# A nanobody against a plant O-methyltransferase dimerisation domain

The target, from a Pentapetalae protein containing this domain: MELINEESASELLQAQTHVWNHIFNFINSMTLKCAVQLGIPDVIHKHGKPMTLSELVSSLPIHPSKTQYVHRLMRVLVHSGFFSQQNLDGVHSQDQAYFLTPIHSSPSQG

The starting nanobody: QVQLVESGGGLVQAGGSLRLSCAASGSSGRPALMGWYRQAPGKQRELVAAILGYRIYGYADSVKGRFTLSRDNAKNTVYLQMNSLKPEDTAVYYCNVVTRDDYWGQGTQVTVSS

Modelled complex:
């Protein structure tokens, strides 16, 4: 690794961050498009409570063998903040369920 | 089947403003994802901003604070207010609407002169 001054290091970090943010924005937009095409936001909204992966897959027009693809899709959407996960309370609190992330009314985005 | 009508592009001096609009008509459902992509010559098409219901996502870092996406649900129309335009904003801007299918506008040219 070549030594560089403080100003040059800051410029390189900013360039790397810009490239990384662009890649994330592209992946997030494609992921959200797929979710909308599958009807996922509508299905979760109509469910009215946090929805497990199994419930979600059962409610979509897809073959159950595609469960792992839906799981991976939801991981990206949770990471991006469009959906959230929570544990289902009860005796078996290890179950995870998805819900639409609440939004704020201010200019700040959630 | 969805039909898209884009408008508002053109030539503007740096520092100026433009407002793009995209009206969607046809059988698209209310919770459609609507937004704008742009493509400069020799570059990949990139998301500018999109809205699903009430949530906006995808503002590119280069346009944050300058561009504002809004939606008129009654008209099924999305607007992109572009302020403080820079020459690097020069691109073809495409309206995109996603339902069960993915629909694209023909594109509108935005040219920002220095």
């Amino acid at each position: 690794m070549e030594l560089i001054n403080e100003e040059s290091a800051s410029e390189l970090l900013q360039a790397q961050t810009h490239v990384w943010n662009h890649i994330f924005n592209f992946i997030n937009s494609m992921t959200l498009k797929c979710a909308v095409q599958l009807g996922i936001p509508d299905v979760i909204h109509k469910h009215g409570k946090p929805m497990t992966l199994s419930e979600l897959v059962s409610s979509l027009p897809i073959h159950p063998s595609k469960t792992q693809y839906v799981h991976r899709l939801m991981r990206v959407l949770v990471h991006s903040g469009f959906f959230s996960q929570q544990n289902l309370d009860g005796v078996h609190s290890q179950d995870q369920a998805y819900f639409l992330t609440p939004i704020h009314s201010s200019p700040s985005q959630g | 089947q969805v039909q898209l009508v884009e408008s508002g592009g053109g030539l503007v001096q740096a520092g100026g403003s433009l407002r793009l609009s995209c009206a969607a008509s046809g059988s698209s459902g209310r919770p459609a994802l609507m937004g704008w992509y742009r493509q400069a010559p020799g570059k990949q098409r990139e998301l500018v901003a999109a809205i699903l219901g009430y949530r906006i996502y995808g503002y590119a870092d280069s346009v944050k604070g300058r561009f504002t996406l809004s939606r008129d649900n009654a008209k099924n129309t999305v607007y992109l207010q572009m302020n403080s335009l820079k020459p690097e904003d020069t691109a073809v801007y495409y309206c995109n609407v996603v339902t069960r299918d993915d629909y694209w506008g023909q594109g509108t040219q935005v040219t920002v002169s220095s």

The site includes a helical face of the target bearing Leu32, Lys33, Val36 and Gln37, with Pro41 and Asp42 nearby and Phe82 and Ile103 in adjoining loops. All structures and binding outcomes here are computed, and none is measured. Numbering is sequential along each chain, not by an antibody scheme. Every change is in the binder, and each mutant is built on and compared with the current lead, initially the starting nanobody.

## Around target Lys33

The first mutant is p.Pro31Lys + p.Arg55Gln + p.Asn96Phe. Pro31 in CDR1 touches target Asp42, Arg55 in CDR2 lies against target Phe82 and Ile103, and Asn96 in CDR3 hydrogen-bonds to target Lys33. The combination is predicted to compromise affinity severely. No reliable complex emerges, and the blame cannot be divided among the changes.

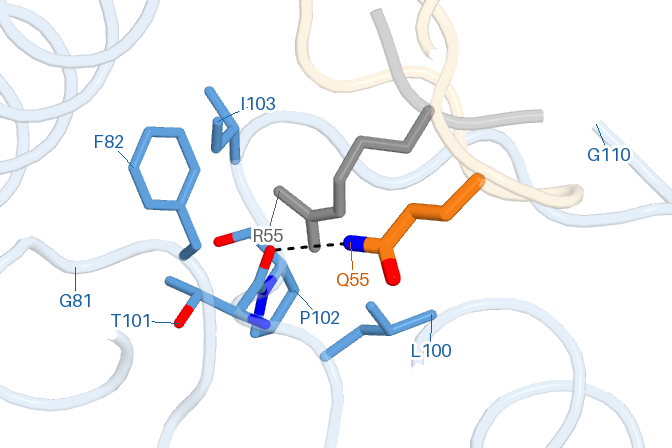
The p.Arg55Gln change near target Phe82 and Ile103, with the old side chain gray, the new one orange and target residues blue. In every panel, a dashed line is a polar contact in that particular model; the text counts only contacts that most of the models share.

In p.Tyr54Leu + p.Val98Ile, CDR2 gives up a ring touching target Ile103, and CDR3 a valine nestled against target Lys33, Val36 and Gln37. Should the binder carry both, its predicted affinity will fall sharply. Its placement becomes uncertain. Isoleucine may crowd the helix, but neither change is tested alone.

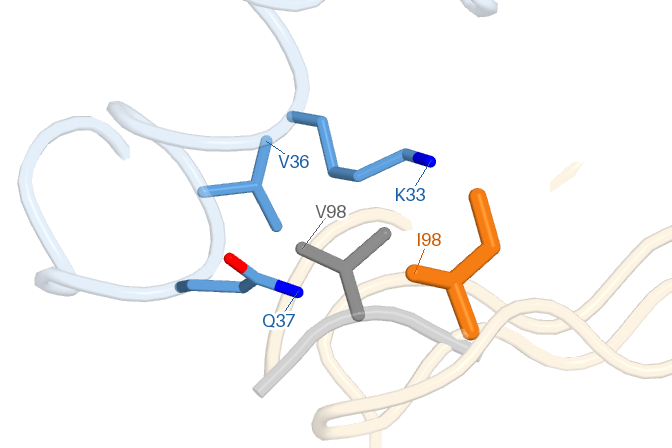
The p.Val98Ile change beside target Lys33, Val36 and Gln37.

By itself, p.Asn96Tyr replaces the amide that hydrogen-bonds to target Lys33. It leaves the modelled hold on the target far looser, with no dependable docking. Both mutants with a ring here fare badly, suggesting little room beside the lysine.

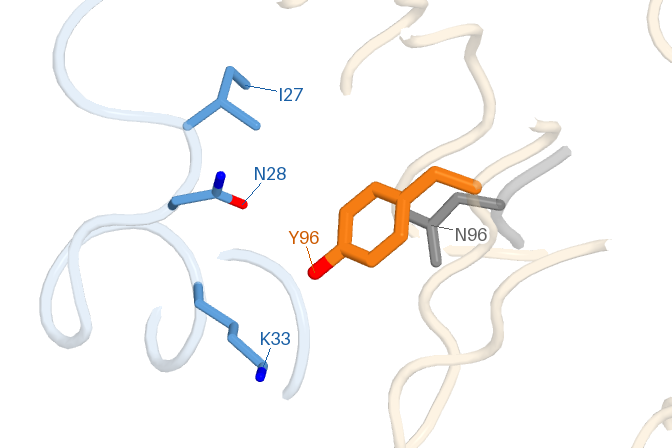
The p.Asn96Tyr change with target Ile27, Asn28 and Lys33.

Next, p.Val98Tyr alters the valine that meets target Lys33, Val36 and Gln37. The change is predicted to cut affinity steeply, and no convincing arrangement is found. A compact side chain probably lets CDR3 approach the helix more closely than a ring can.

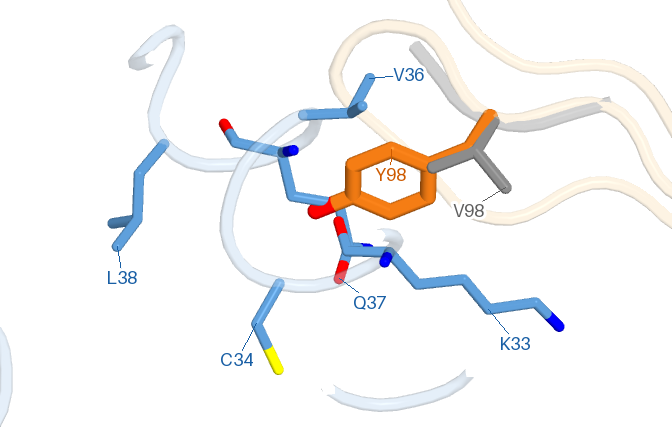
The p.Val98Tyr mutant laid onto the lead's pose, by target Lys33, Val36 and Gln37.

The change p.Leu33Ala trims a CDR1 leucine resting on target Leu32, Lys33 and Val36. With alanine here, predicted affinity drops greatly. The model no longer places the binder with any certainty, plausibly because a methyl group cannot cover this nonpolar surface. The starting design remains the lead.

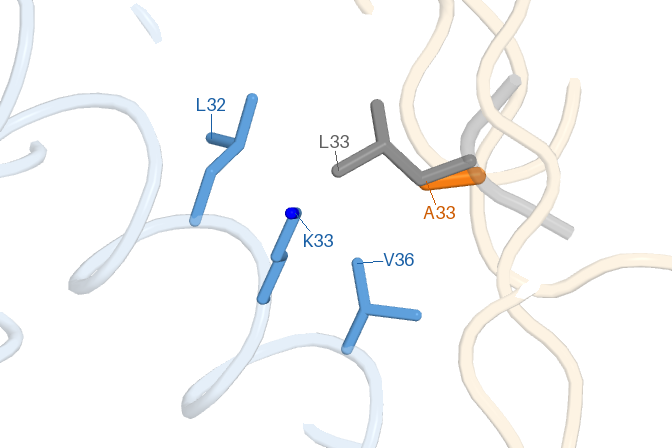
The p.Leu33Ala change facing target Leu32, Lys33 and Val36.

## CDR2 and the nonpolar patch

With p.Tyr54Asp, a small acid replaces the ring on target Ile103. This leaves the predicted hold tighter, and the mutant becomes the current lead. Asp54 only grazes Ile103, while binder Arg55 gains contact with target Thr101 and binder Leu52 leaves target Val36. The loop may settle differently, but these contacts do not clearly explain the gain.

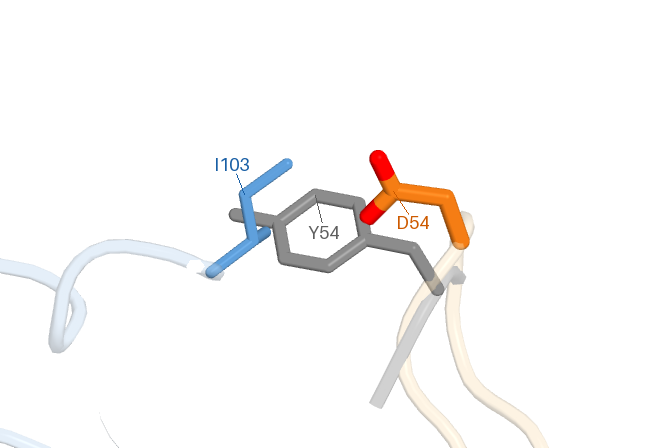
The p.Tyr54Asp change next to target Ile103.

Binder Leu52 now touches target Pro41, and p.Leu52Phe enlarges it. The change has little effect on predicted affinity and is not kept. The ring reaches target Val36 and Phe82 as well as Pro41, so there seems to be room for it, though the wider contact brings no advantage in this lead.

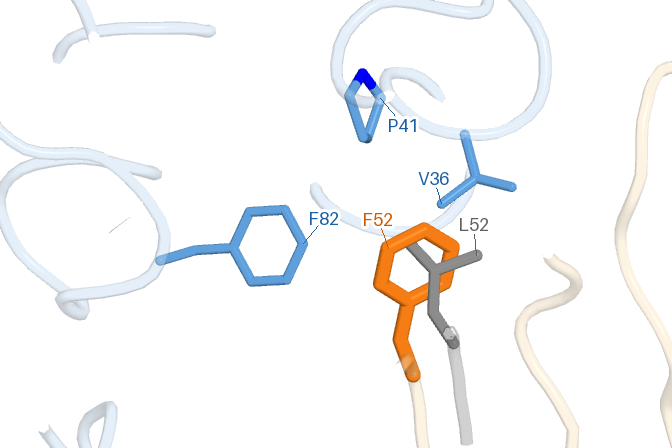
The p.Leu52Phe change among target Val36, Pro41 and Phe82.

## The loops across the helical face

The mutant p.Arg100Gly + p.Asp101Asn + p.Asp102Gly rewrites part of CDR3. The backbone of Arg100 hydrogen-bonds to target Gln37, Asp101 brushes that same residue, and Asp102 forms a salt bridge with target Lys33. Should the binder carry all three, its expected affinity will fall a long way. No trustworthy complex forms. Loss of the charge pair and the flexibility of glycine are both plausible causes.

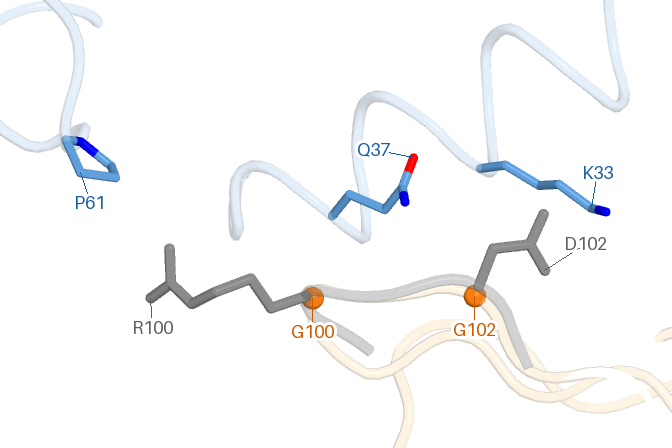
The p.Arg100Gly and p.Asp102Gly changes, laid onto the lead's pose, near target Lys33 and Gln37.

In p.Leu33Phe + p.Leu52Ile + p.Arg100Tyr, the old residues respectively cover target Leu32, Lys33 and Val36, touch target Pro41, and make the backbone bond to target Gln37. The set leaves the computed hold much looser and the docking unresolved. A ring at binder position 33 might overfill its space, but its effect is not isolated.

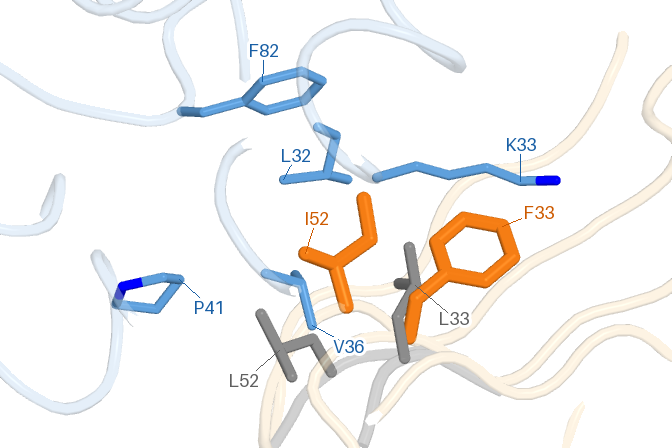
The p.Leu33Phe and p.Leu52Ile changes, laid onto the lead's pose, by target Leu32, Lys33, Val36, Pro41 and Phe82.

The next mutant is p.Pro31Phe + p.Gly53Arg + p.Asp102Glu. Pro31 now only skims target Asp42, Gly53 in CDR2 has no lasting contact, and Asp102 pairs with target Lys33. Together the changes boost predicted affinity greatly, and all three pass into a new lead.

The binder shifts its position. Phe31 lies against target Pro41, Asp42, His45 and Leu100. Arg53 stretches along target Leu100 and Ile103 and hydrogen-bonds to the backbone of target Thr101, a bond that binder Arg55 gives up. Glu102 keeps the salt bridge, and framework Tyr37 gains a hydrogen bond to the same lysine. Filling unused surface probably helps, although no single change can be credited.

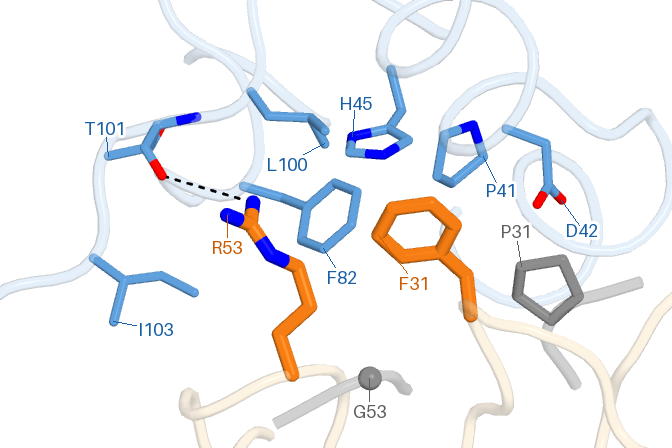
The p.Pro31Phe and p.Gly53Arg changes with target Pro41, Asp42, His45, Leu100, Thr101 and Ile103.

## CDR2 around target Phe82

In this new pose, binder Leu52 meets target Leu32, Val36 and Phe82, while binder Asp101 still brushes target Gln37. Should the binder carry p.Leu52Val + p.Asp101Ser, its predicted affinity will fall. Val52 touches target Pro41 and Phe82 but not Leu32 or Val36, and binder Arg53 loses its hydrogen bond. Ser101 stays marginal, so the shorter valine is the likelier cause.

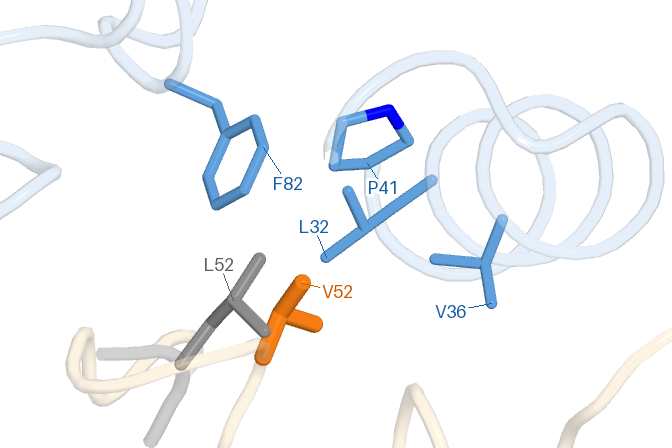
The p.Leu52Val change among target Leu32, Val36, Pro41 and Phe82.

The pair p.Arg55Phe + p.Gly58Asn replaces an arginine lying on target Gly81 and a CDR2 glycine with no stable contact. It leaves the modelled hold looser. Phe55 meets target Ile103 and Asn58 grazes target Ser29 and Phe82, but binder Arg53 loses its packing and its hydrogen bond. Either change could have disturbed the loop.

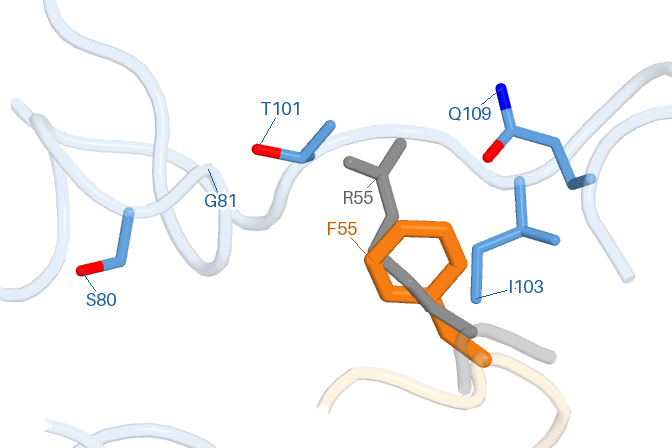
The p.Arg55Phe change near target Gly81, Thr101 and Ile103.

Alone, p.Gly58Asn adds a side chain at that untouched position. It compromises predicted affinity, so it may account for the preceding result too. Asn58 scarcely reaches target Asn25, while binder Arg53 again loses its bond and binder Arg55 leaves target Gly81. Glycine perhaps permits a loop shape that its neighbours need.

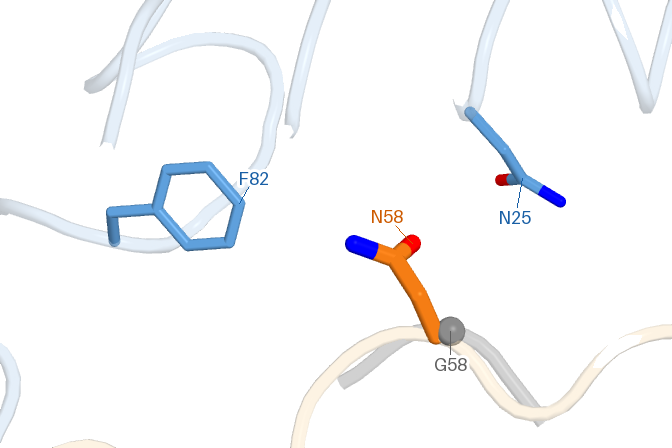
The p.Gly58Asn change with target Asn25 and Phe82.

The mutant p.Leu52Phe + p.Arg55Phe replaces the leucine on target Leu32, Val36 and Phe82 and the arginine on target Gly81. With both rings, predicted affinity rises, and this becomes the current lead. Phe52 keeps the leucine's contacts and adds target Pro41, Phe55 rests on target Phe82 and Thr101, and binder Tyr37 gains a hydrogen bond to target Ser29. An aromatic cluster around Phe82 is a plausible explanation, though neither ring is tested alone in this lead.

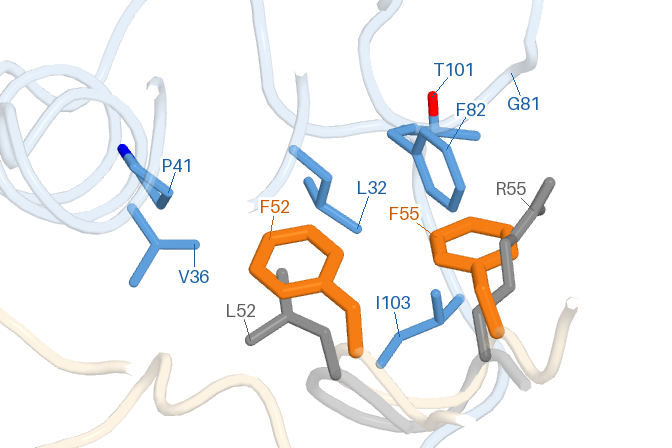
The p.Leu52Phe and p.Arg55Phe changes with target Leu32, Val36, Pro41, Phe82 and Thr101.

The change p.Ile56Pro affects a CDR2 residue with no persistent target contact. It leaves the predicted hold about as it was and is not adopted. Proline also stays clear of the target. Binder Leu33 regains target Val36, while binder Tyr37 and Asn96 lose their hydrogen bonds, which suggests that those bonds are not essential.

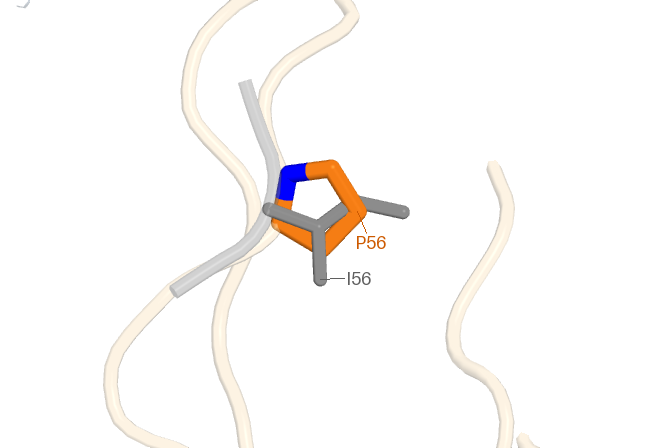
The p.Ile56Pro change, with no target residue close enough to draw.

## The rim of the interface

In CDR3, p.Asp101Asn removes a charge that hardly reaches target Gln37. The change spares predicted affinity, and the lead stands. Asparagine is just as peripheral, and the backbone of binder Tyr59 gains a hydrogen bond to target Asn25. This acid appears dispensable, so its loss probably does not explain the earlier CDR3 triple mutant.

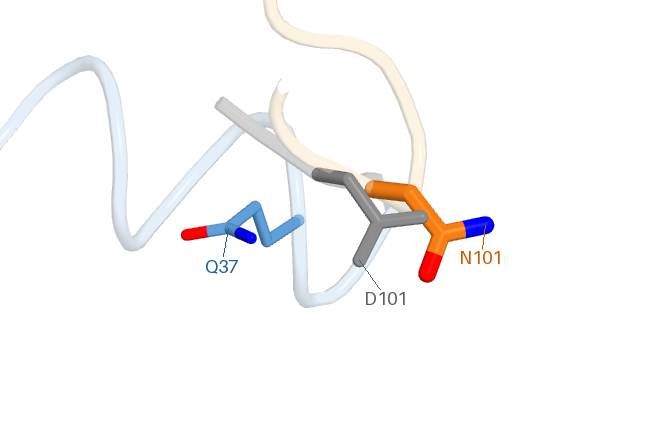
The p.Asp101Asn change beside target Gln37.

Binder Asp54 now rests on target Ile103. Should the binder carry p.Asp54Phe, its expected affinity will hold roughly steady, so aspartate stays. The ring spreads over target Thr101, Pro102 and Ile103, while binder Asn96 loses its hydrogen bond. Since acid and ring fare alike here, the earlier gain from aspartate is unlikely to reflect a lasting need for charge.

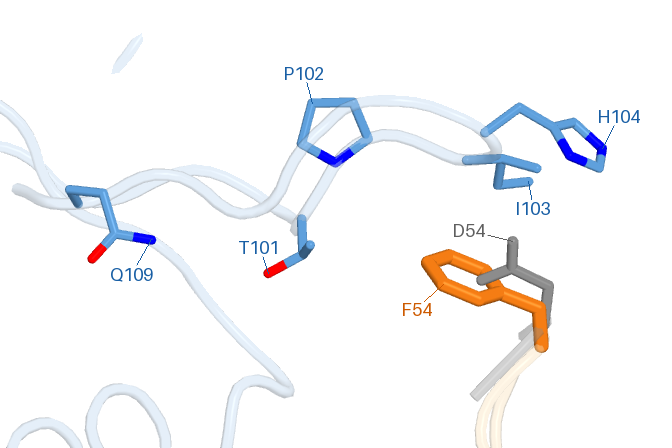
The p.Asp54Phe change by target Thr101, Pro102 and Ile103.

The change p.Ser28Gly removes a CDR1 side chain that makes no regular contact. It leaves the computed hold essentially unchanged and is not retained. Glycine makes no contact either, as expected outside the interface.

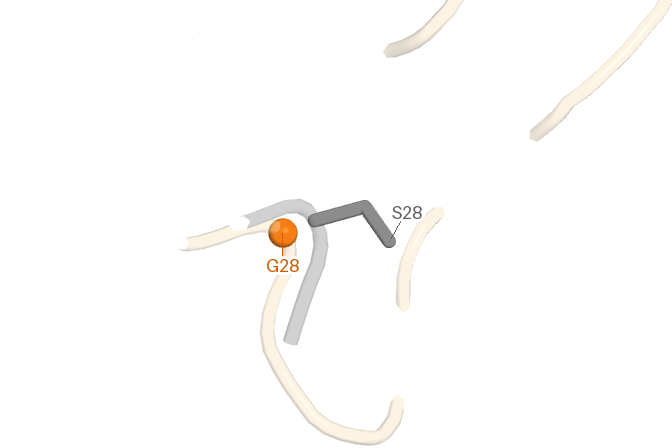
The p.Ser28Gly change, with no target residue near enough to show.

In p.Phe31Asn, an amide replaces the ring on target Pro41, Asp42, His45 and Leu100. The change lowers predicted affinity and is set aside. Asn31 keeps Pro41 and hydrogen-bonds to Asp42, but loses His45 and Leu100. Binder Tyr59 and Asp61 also gain hydrogen bonds, to target Asn25 and Asn21 respectively. These polar contacts apparently cannot replace the surface that the ring buries.

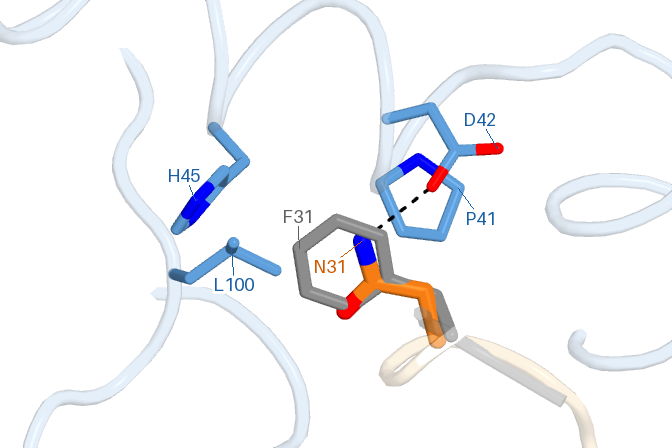
The p.Phe31Asn change with target Pro41, Asp42, His45 and Leu100.

## The whole interface

The best design carries p.Pro31Phe + p.Leu52Phe + p.Gly53Arg + p.Tyr54Asp + p.Arg55Phe + p.Asp102Glu. It is predicted to bind far better than the start, with a confidently modelled interface.

Its sequence: QVQLVESGGGLVQAGGSLRLSCAASGSSGRFALMGWYRQAPGKQRELVAAIFRDFIYGYADSVKGRFTLSRDNAKNTVYLQMNSLKPEDTAVYYCNVVTRDEYWGQGTQVTVSS

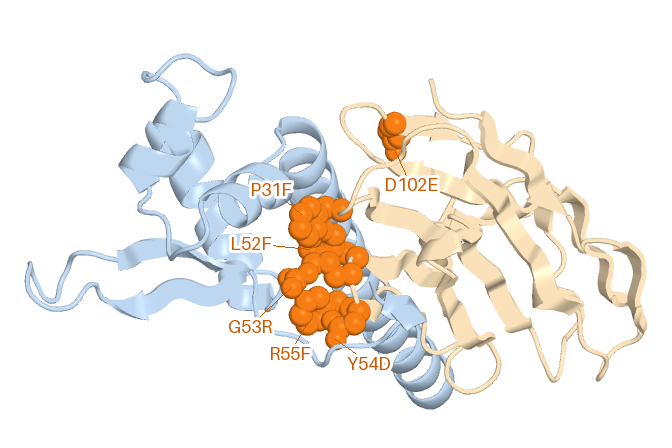
The final complex, with the target pale blue, the binder pale orange and side chains that differ from the start as orange spheres.

Against the target's helical face, the predictions favor a close fit from binder Leu33 and a compact Val98. Target Lys33 is met by an acid at binder position 102, with Asn96 and Tyr37 alongside. Further out, they favor a ring at binder position 31 over target Pro41, His45 and Leu100, and the paired rings at 52 and 55 around target Phe82, which binder Tyr57 also touches. Binder Arg53 suits the target's Leu100 and Thr101, with a long chain for packing and a polar tip for the backbone.

Binder positions 28, 56 and 101 tolerate the changes tried, as does 54 in the final design. The predictions argue against large rings at 96 or 98, shrinking 31 or 33 and probably 52, replacing Gly58 with asparagine, and stripping CDR3 of its Lys33 partner. Overall, they favor well-fitted nonpolar surface around that salt bridge over extra hydrogen bonds at the rim.